Shaping an antibody interface for a sulfur carrier protein

The molybdopterin synthase sulfur carrier subunit from Alphaproteobacteria poses a problem of mixed chemistry. Its strands display aromatic and small nonpolar side chains close to charged ones, and its chain ends in a glycine-rich tail. A binder must cover the nonpolar surface while compensating any polar groups that it takes out of water.

The target sequence is: MKIFYFSWVREKVGISNEDFSLPQHVTNIEQLAKFLQSKGGGYSDAFADLSVIKAAVNREHVKLDCAISENDEVAFFPPVTGG

The starting antibody Fv is: VH: EVQLQESGPSLVKPSQTLSLTCSVTGDSIAYKFWSWIRKFPGNKLEYMGYILDEEVQYYHPSLKSRISITRDTSKNQYYLQLNSVTTEDTATYYCARPPLEYWGQGTSVTVSS VL: DIVLTQSPATLSVTPGDSVSLSCRASQSVSTNLHWYQQKSHESPRLLIKYASTLVSGIPSRFSGSGSGTDFTLSINSVETEDFGMYFCQQSSFLGDTFGGGTKLEIK

Predicted starting complex, target first:
């Protein structure tokens, strides 16, 4: 799996993307976000409040309960602030 | 049914700015990674970039200094601006919805003096 | 930058022949590879998504296979309407890239 970080999420995590081996017990976006939060440091800061985090799987905007697999590209980014 | 339509000038002079509009019907532009692609003479395709929103965009590295992709959700439109064009920017320009299943008809742009 | 190399550049066939078109990626793209047909003066038409998934409305004579770096588009019994350009494309948040294309032409 490859994970991408945009905007202030990227700034807090400190990298723009990473290769990630999906743990067997991590099956959706929410579980992935909580796993990343548990890594501490910039990850803990970036993922402190999941209500301000949006996600995409293979460039499709998704909800936190969206299923994921090892072959997916996942992105985390801030909410859209208008049009 | 989702439809995309490009509009803009067919002729632009070197050093000027190319501005194109993609009008979308049958879907909202607020929730997808909307794309611009161009096809050069000789059938080479180049992915130019995408926009999700005002905070999240991607631009091809070779274009990054002179490209801008923007949107207007109230008009359900998104836009391409390419500054400082040269004859090498002569191409057919397409807008498309990911996973690039829906394409506009394309608009031919010639850069010439 | 992910480079997609398509081969052959041109494939000359008689209607009724079965053919395979190759796309090789410079690094693994997993299954994030897609196949398009483009006829003259038309927009590209998506045929296969995610390496092997046939798009709704595309004839079943088209199929895709592969993962990682080596991908194949197969056309079983080419019809006269199938002549044109075929492109592979990889999809990524880091930006898409397209192959150089294969021209399928009548022999």

All structures and binding outcomes here are computed, not measured. The prefixes H: and L: mark the antibody's heavy and light chains, and residues without a prefix belong to the target. Numbering is sequential along each chain.

At the start, L:Phe93 in CDR-L3 lies among Phe4, Phe6, Ala56, Arg59, Glu73, Val74 and Ala75, with a backbone hydrogen bond to Glu73. Arg59 also forms a salt bridge with L:Asp96 and a hydrogen bond with H:Tyr47, while CDR-H2 meets Phe6, Phe77 and Val80. Each design is made from the best design so far and compared with it.

In the first design, H:Phe33 to Trp with L:Tyr50 to Gln is predicted to leave binding about unchanged. The larger ring in CDR-H1 keeps Ala56 and Arg59 and reaches Ala75, but L:Phe93 loses Ala56, suggesting that packing is mostly redistributed. In CDR-L2, tyrosine and glutamine alike only graze Asn58. Neither substitution is kept.

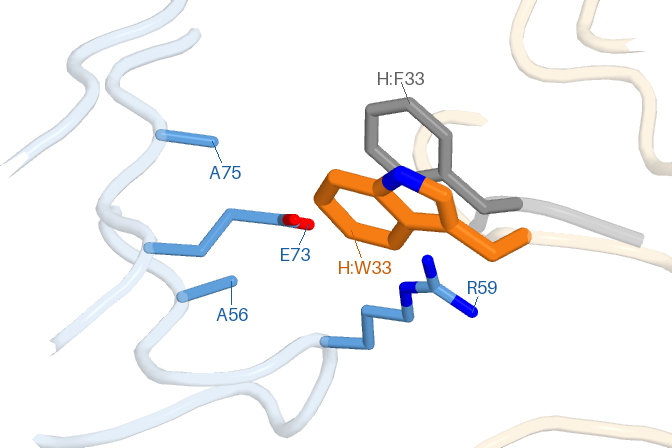
H:Phe33 to Trp near Ala56, Arg59 and Ala75, with the old binder laid onto the new pose, the old side chain gray, the new one orange and target residues blue. Each close-up shows one of several predicted models, with close polar atoms joined by dashes; the text counts only contacts that most of the models share.

The computed effect of L:Ser91 to Trp with L:Phe93 to Trp is strongly unfavorable for binding. The serine only brushes Arg59 and Glu73, whereas the phenylalanine is well surrounded. Two indoles may be too bulky for this part of CDR-L3, but the variant cannot be placed reliably on the target, so its contacts are unknown. Both are discarded.

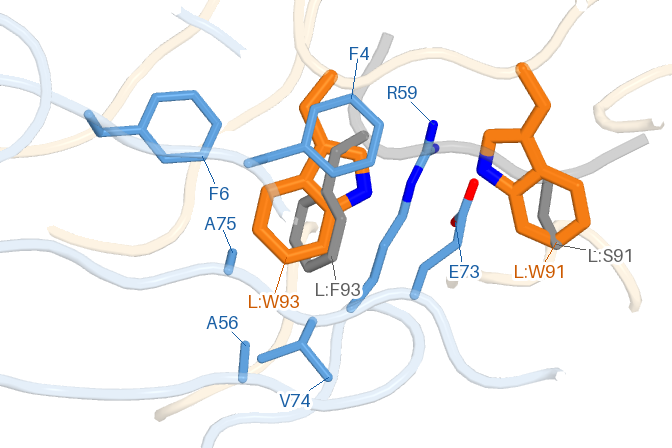
L:Ser91 to Trp and L:Phe93 to Trp, shown with Phe4, Phe6, Arg59 and Glu73.

Pairing H:Asp53 to Ser with L:Ser91 to Arg raises predicted affinity. H:Ser53 rests against Val80 as the aspartate does, and L:Arg91 remains at the fringe of Arg59 and Glu73. The new contacts arise in CDR-H2, where H:Tyr50 meets Arg59, H:Leu52 meets Val80 and H:Glu55 meets Ser7. Removing a charge beside valine may help this loop settle, although neither substitution is tested alone. Both are carried forward.

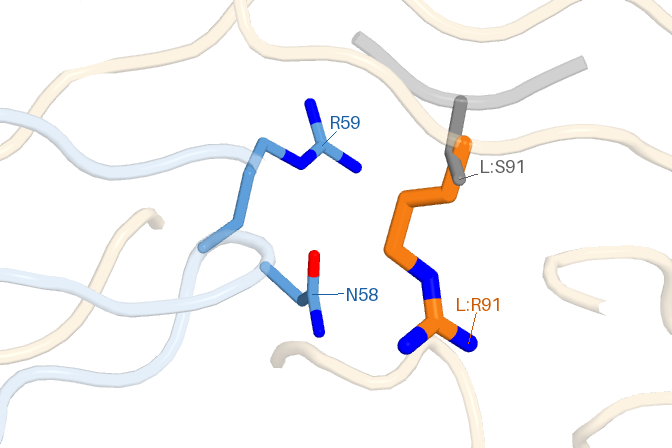
L:Ser91 to Arg, shown with Asn58 and Arg59.

On the next prediction, H:Tyr31 to Leu with L:Asn32 to Arg would make binding stronger. In CDR-H1, tyrosine scarcely reaches His61, but leucine fits against both His61 and Val80. In CDR-L1, asparagine has no lasting contact, whereas arginine lies along Glu73, forms a salt bridge with it and donates a hydrogen bond to the Asn71 backbone. Nonpolar fit and charge pairing may each contribute, and both substitutions are kept.

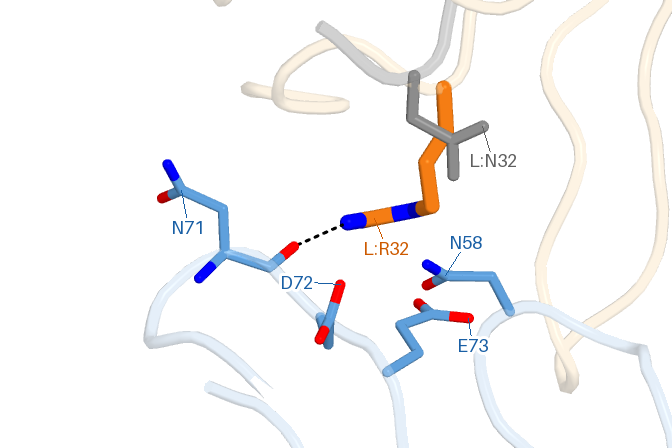
L:Asn32 to Arg, shown with Asn58, Asn71, Asp72 and Glu73.

The variant carrying H:Leu31 to Ile and H:Tyr50 to Ala is modelled as strongly destabilizing for binding. Isoleucine, branched nearer the backbone, retains His61 but misses Val80, and alanine no longer reaches Arg59. L:Phe93 also loses its packing with Ala56 and Glu73. Either substitution could be responsible, and neither is kept.

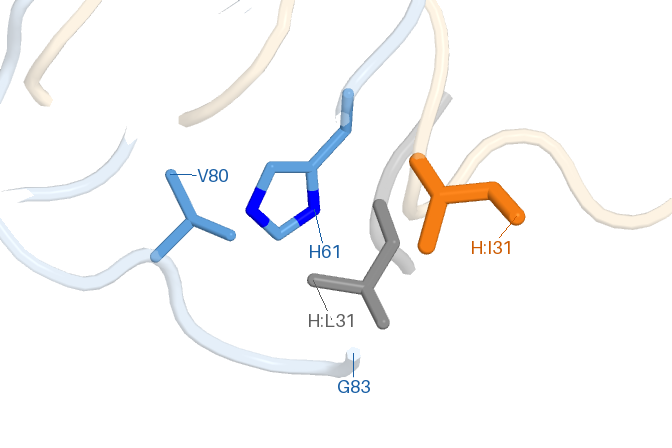
H:Leu31 to Ile, shown with His61, Val80 and Gly83.

The computed verdict on H:Tyr50 to Gln with H:Glu54 to Gln is greatly reduced binding. H:Gln50 stays against Arg59 and even adds a hydrogen bond, while H:Gln54 gives up only a glancing contact with Thr81. However, L:Phe93 loses Ala56 and Val74, and H:Glu55 no longer packs against Ser7. A new hydrogen bond apparently need not repay disturbed packing elsewhere. The pair is set aside.

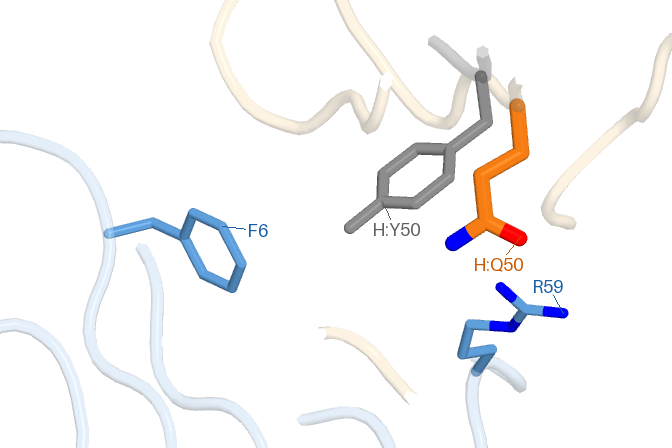
H:Tyr50 to Gln, shown with Phe6 and Arg59.

Screened alone, H:Glu55 to His is predicted to leave binding much the same. Glutamate both touches Ser7 and hydrogen bonds to it, while histidine keeps only the packing. That bond probably adds little, as is common where water competes for polar groups. The best design so far retains glutamate.

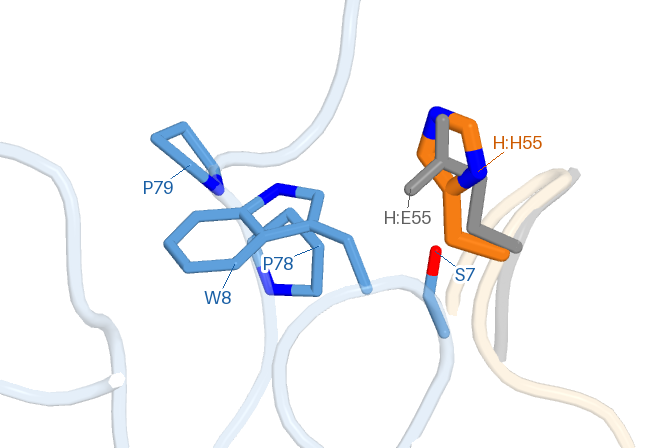
H:Glu55 to His, shown with Ser7, Trp8, Pro78 and Pro79.

The expected effect of H:Leu31 to Asn with L:Arg32 to Leu is unfavorable for binding. Asparagine holds His61 but loses Val80. L:Leu32 lies against Asn58 and Glu73, yet its hydrocarbon side chain can supply neither the salt bridge nor the hydrogen bond to Asn71. Each position seems less suited to its partners, and both substitutions are dropped.

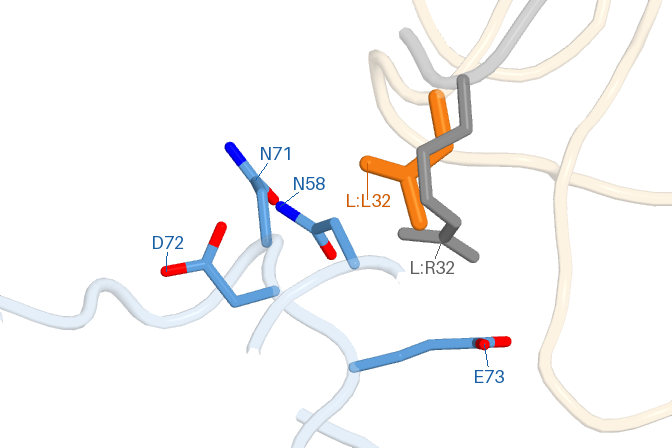
L:Arg32 to Leu, shown with Asn58, Asn71, Asp72 and Glu73.

Changing H:Ala30 to Tyr raises predicted affinity. Alanine in this CDR-H1 position makes no stable contact. Tyrosine extends along Val80, Thr81, Gly82 and Gly83 and forms a hydrogen bond to the Val80 backbone. Glycines leave the main chain accessible, which plausibly suits a flat ring with a polar tip. This substitution joins the best design so far.

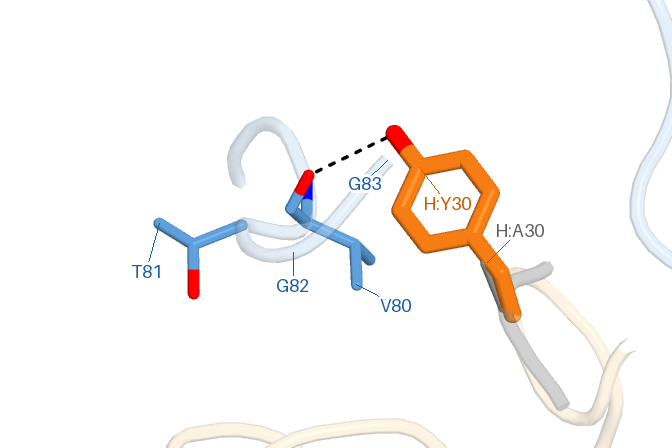
H:Ala30 to Tyr, shown with Val80, Thr81, Gly82 and Gly83.

As modelled, H:Val56 to Tyr would make binding much weaker. Valine in CDR-H2 sits against Phe6 and Phe77. Tyrosine keeps Phe6 and reaches Ser7 and Val80, but it leaves Phe77, and H:Glu55 loses its packing with Ser7. A compact side chain seems to fit these rings better than one with greater reach, so valine stays.

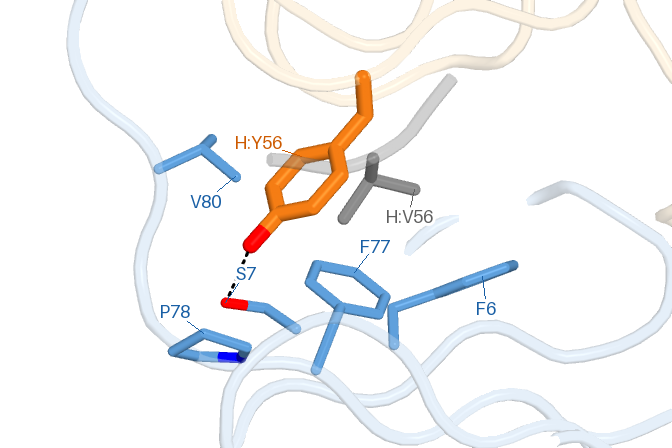
H:Val56 to Tyr, shown with Phe6, Ser7, Phe77 and Val80.

The variant H:Tyr50 to Phe is computed to be strongly destabilizing for binding. Only a hydroxyl is removed, and the ring still lies against Arg59, yet L:Phe93 loses Ala56 and Val74. The local contacts do not explain so large a penalty. Since the designs with alanine and glutamine here also fare poorly, ring and hydroxyl together may support the neighboring loops. Tyrosine is retained.

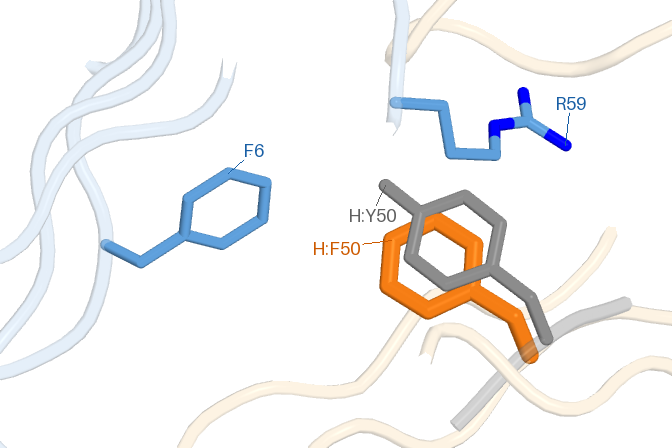
H:Tyr50 to Phe, shown with Phe6 and Arg59.

The predicted verdict on L:Leu94 to Arg is sharply reduced binding. Both side chains contact Phe4 from CDR-L3, but arginine brings a positive charge close to Lys2. Repulsion is a likely cause, although H:Glu55 also loses packing with Ser7. Leucine stays.

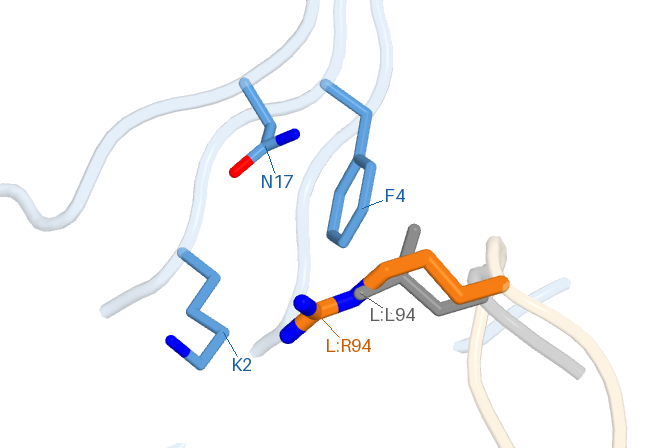
L:Leu94 to Arg, shown with Lys2, Phe4 and Asn17.

In the screen, L:Phe93 to His is predicted to weaken binding greatly. No dependable arrangement of the complex emerges, so new contacts cannot be assigned. The smaller, more polar ring is presumably a poor match for the surface formed by Phe4, Phe6, Ala56, Val74 and Ala75. It is not adopted.

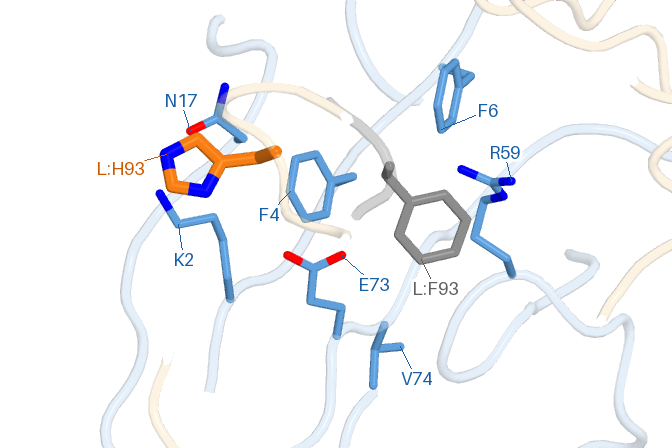
L:Phe93 to His near Phe4, Phe6, Arg59 and Glu73, with the variant laid onto the earlier design's pose.

The modelled effect of L:Phe93 to Leu with L:Leu94 to Phe is highly unfavorable for binding. L:Leu93 keeps the backbone hydrogen bond to Glu73 but packs only against Phe4 and Arg59. L:Phe94 adds Phe6 and Ser16 to its Phe4 contact. Meanwhile, L:Arg32 loses its polar links to Asn71 and Glu73, and L:Ser92 its hydrogen bond to Glu73. Moving the ring along by one position seems unable to replace its original fit, and the exchange is rejected.

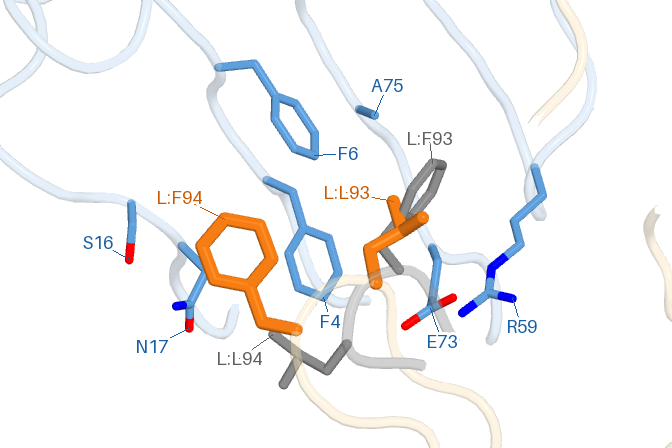
L:Phe93 to Leu and L:Leu94 to Phe, shown with Phe4, Phe6, Ser16, Arg59 and Glu73.

By itself, L:Phe93 to Leu greatly lowers predicted affinity. The backbone hydrogen bond again survives, but packing with Phe6, Ala56, Glu73, Val74 and Ala75 disappears, and H:Tyr50 loses Arg59. Hydrophobicity alone appears insufficient. Together with the histidine and tryptophan designs, this suggests a need for the size, flatness and nonpolar character of a phenyl ring. Phenylalanine remains.

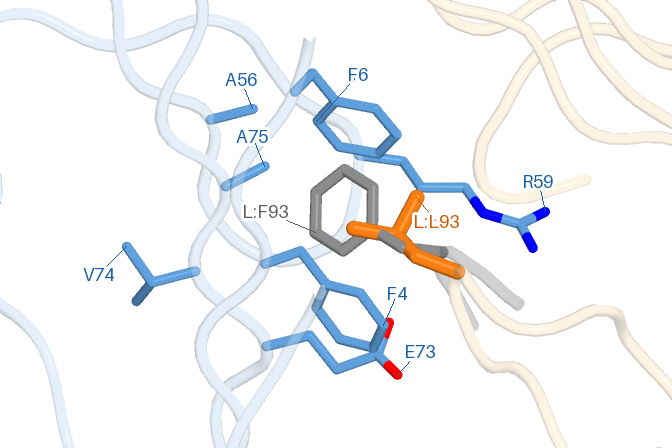
L:Phe93 to Leu, shown with Phe4, Phe6, Ala56, Arg59, Glu73, Val74 and Ala75.

The best design overall combines H:Ala30 to Tyr, H:Tyr31 to Leu, H:Asp53 to Ser, L:Asn32 to Arg and L:Ser91 to Arg, and is predicted to bind far better than the starting antibody.

Its sequence is: VH: EVQLQESGPSLVKPSQTLSLTCSVTGDSIYLKFWSWIRKFPGNKLEYMGYILSEEVQYYHPSLKSRISITRDTSKNQYYLQLNSVTTEDTATYYCARPPLEYWGQGTSVTVSS VL: DIVLTQSPATLSVTPGDSVSLSCRASQSVSTRLHWYQQKSHESPRLLIKYASTLVSGIPSRFSGSGSGTDFTLSINSVETEDFGMYFCQQRSFLGDTFGGGTKLEIK

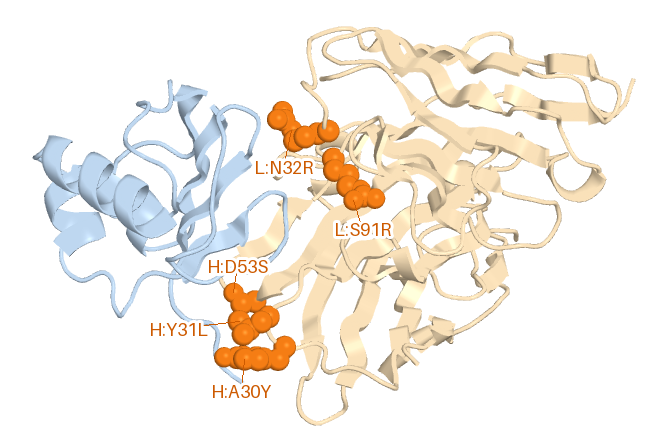
The final complex, with the target pale blue, the binder pale orange and side chains that differ from the start as orange spheres.

The predictions favor a binder centered on phenylalanine at L:93, with compact valine at H:56 against Phe6 and Phe77, and uncharged leucine at L:94 against Phe4. Around Arg59 they favor tyrosine at H:50, alongside the polar contacts of H:Tyr47 and L:Asp96, which are never varied. At the edges, they favor tyrosine at H:30 along the tail, leucine at H:31 against His61 and Val80, and arginine at L:32 beside Asn71 and Glu73. The last two are supported only as a pair, as are H:Ser53 and L:Arg91. The predictions argue against replacing the central phenyl ring, removing the H:Tyr50 hydroxyl, putting a bulky ring at H:56 or bringing positive charge near Lys2.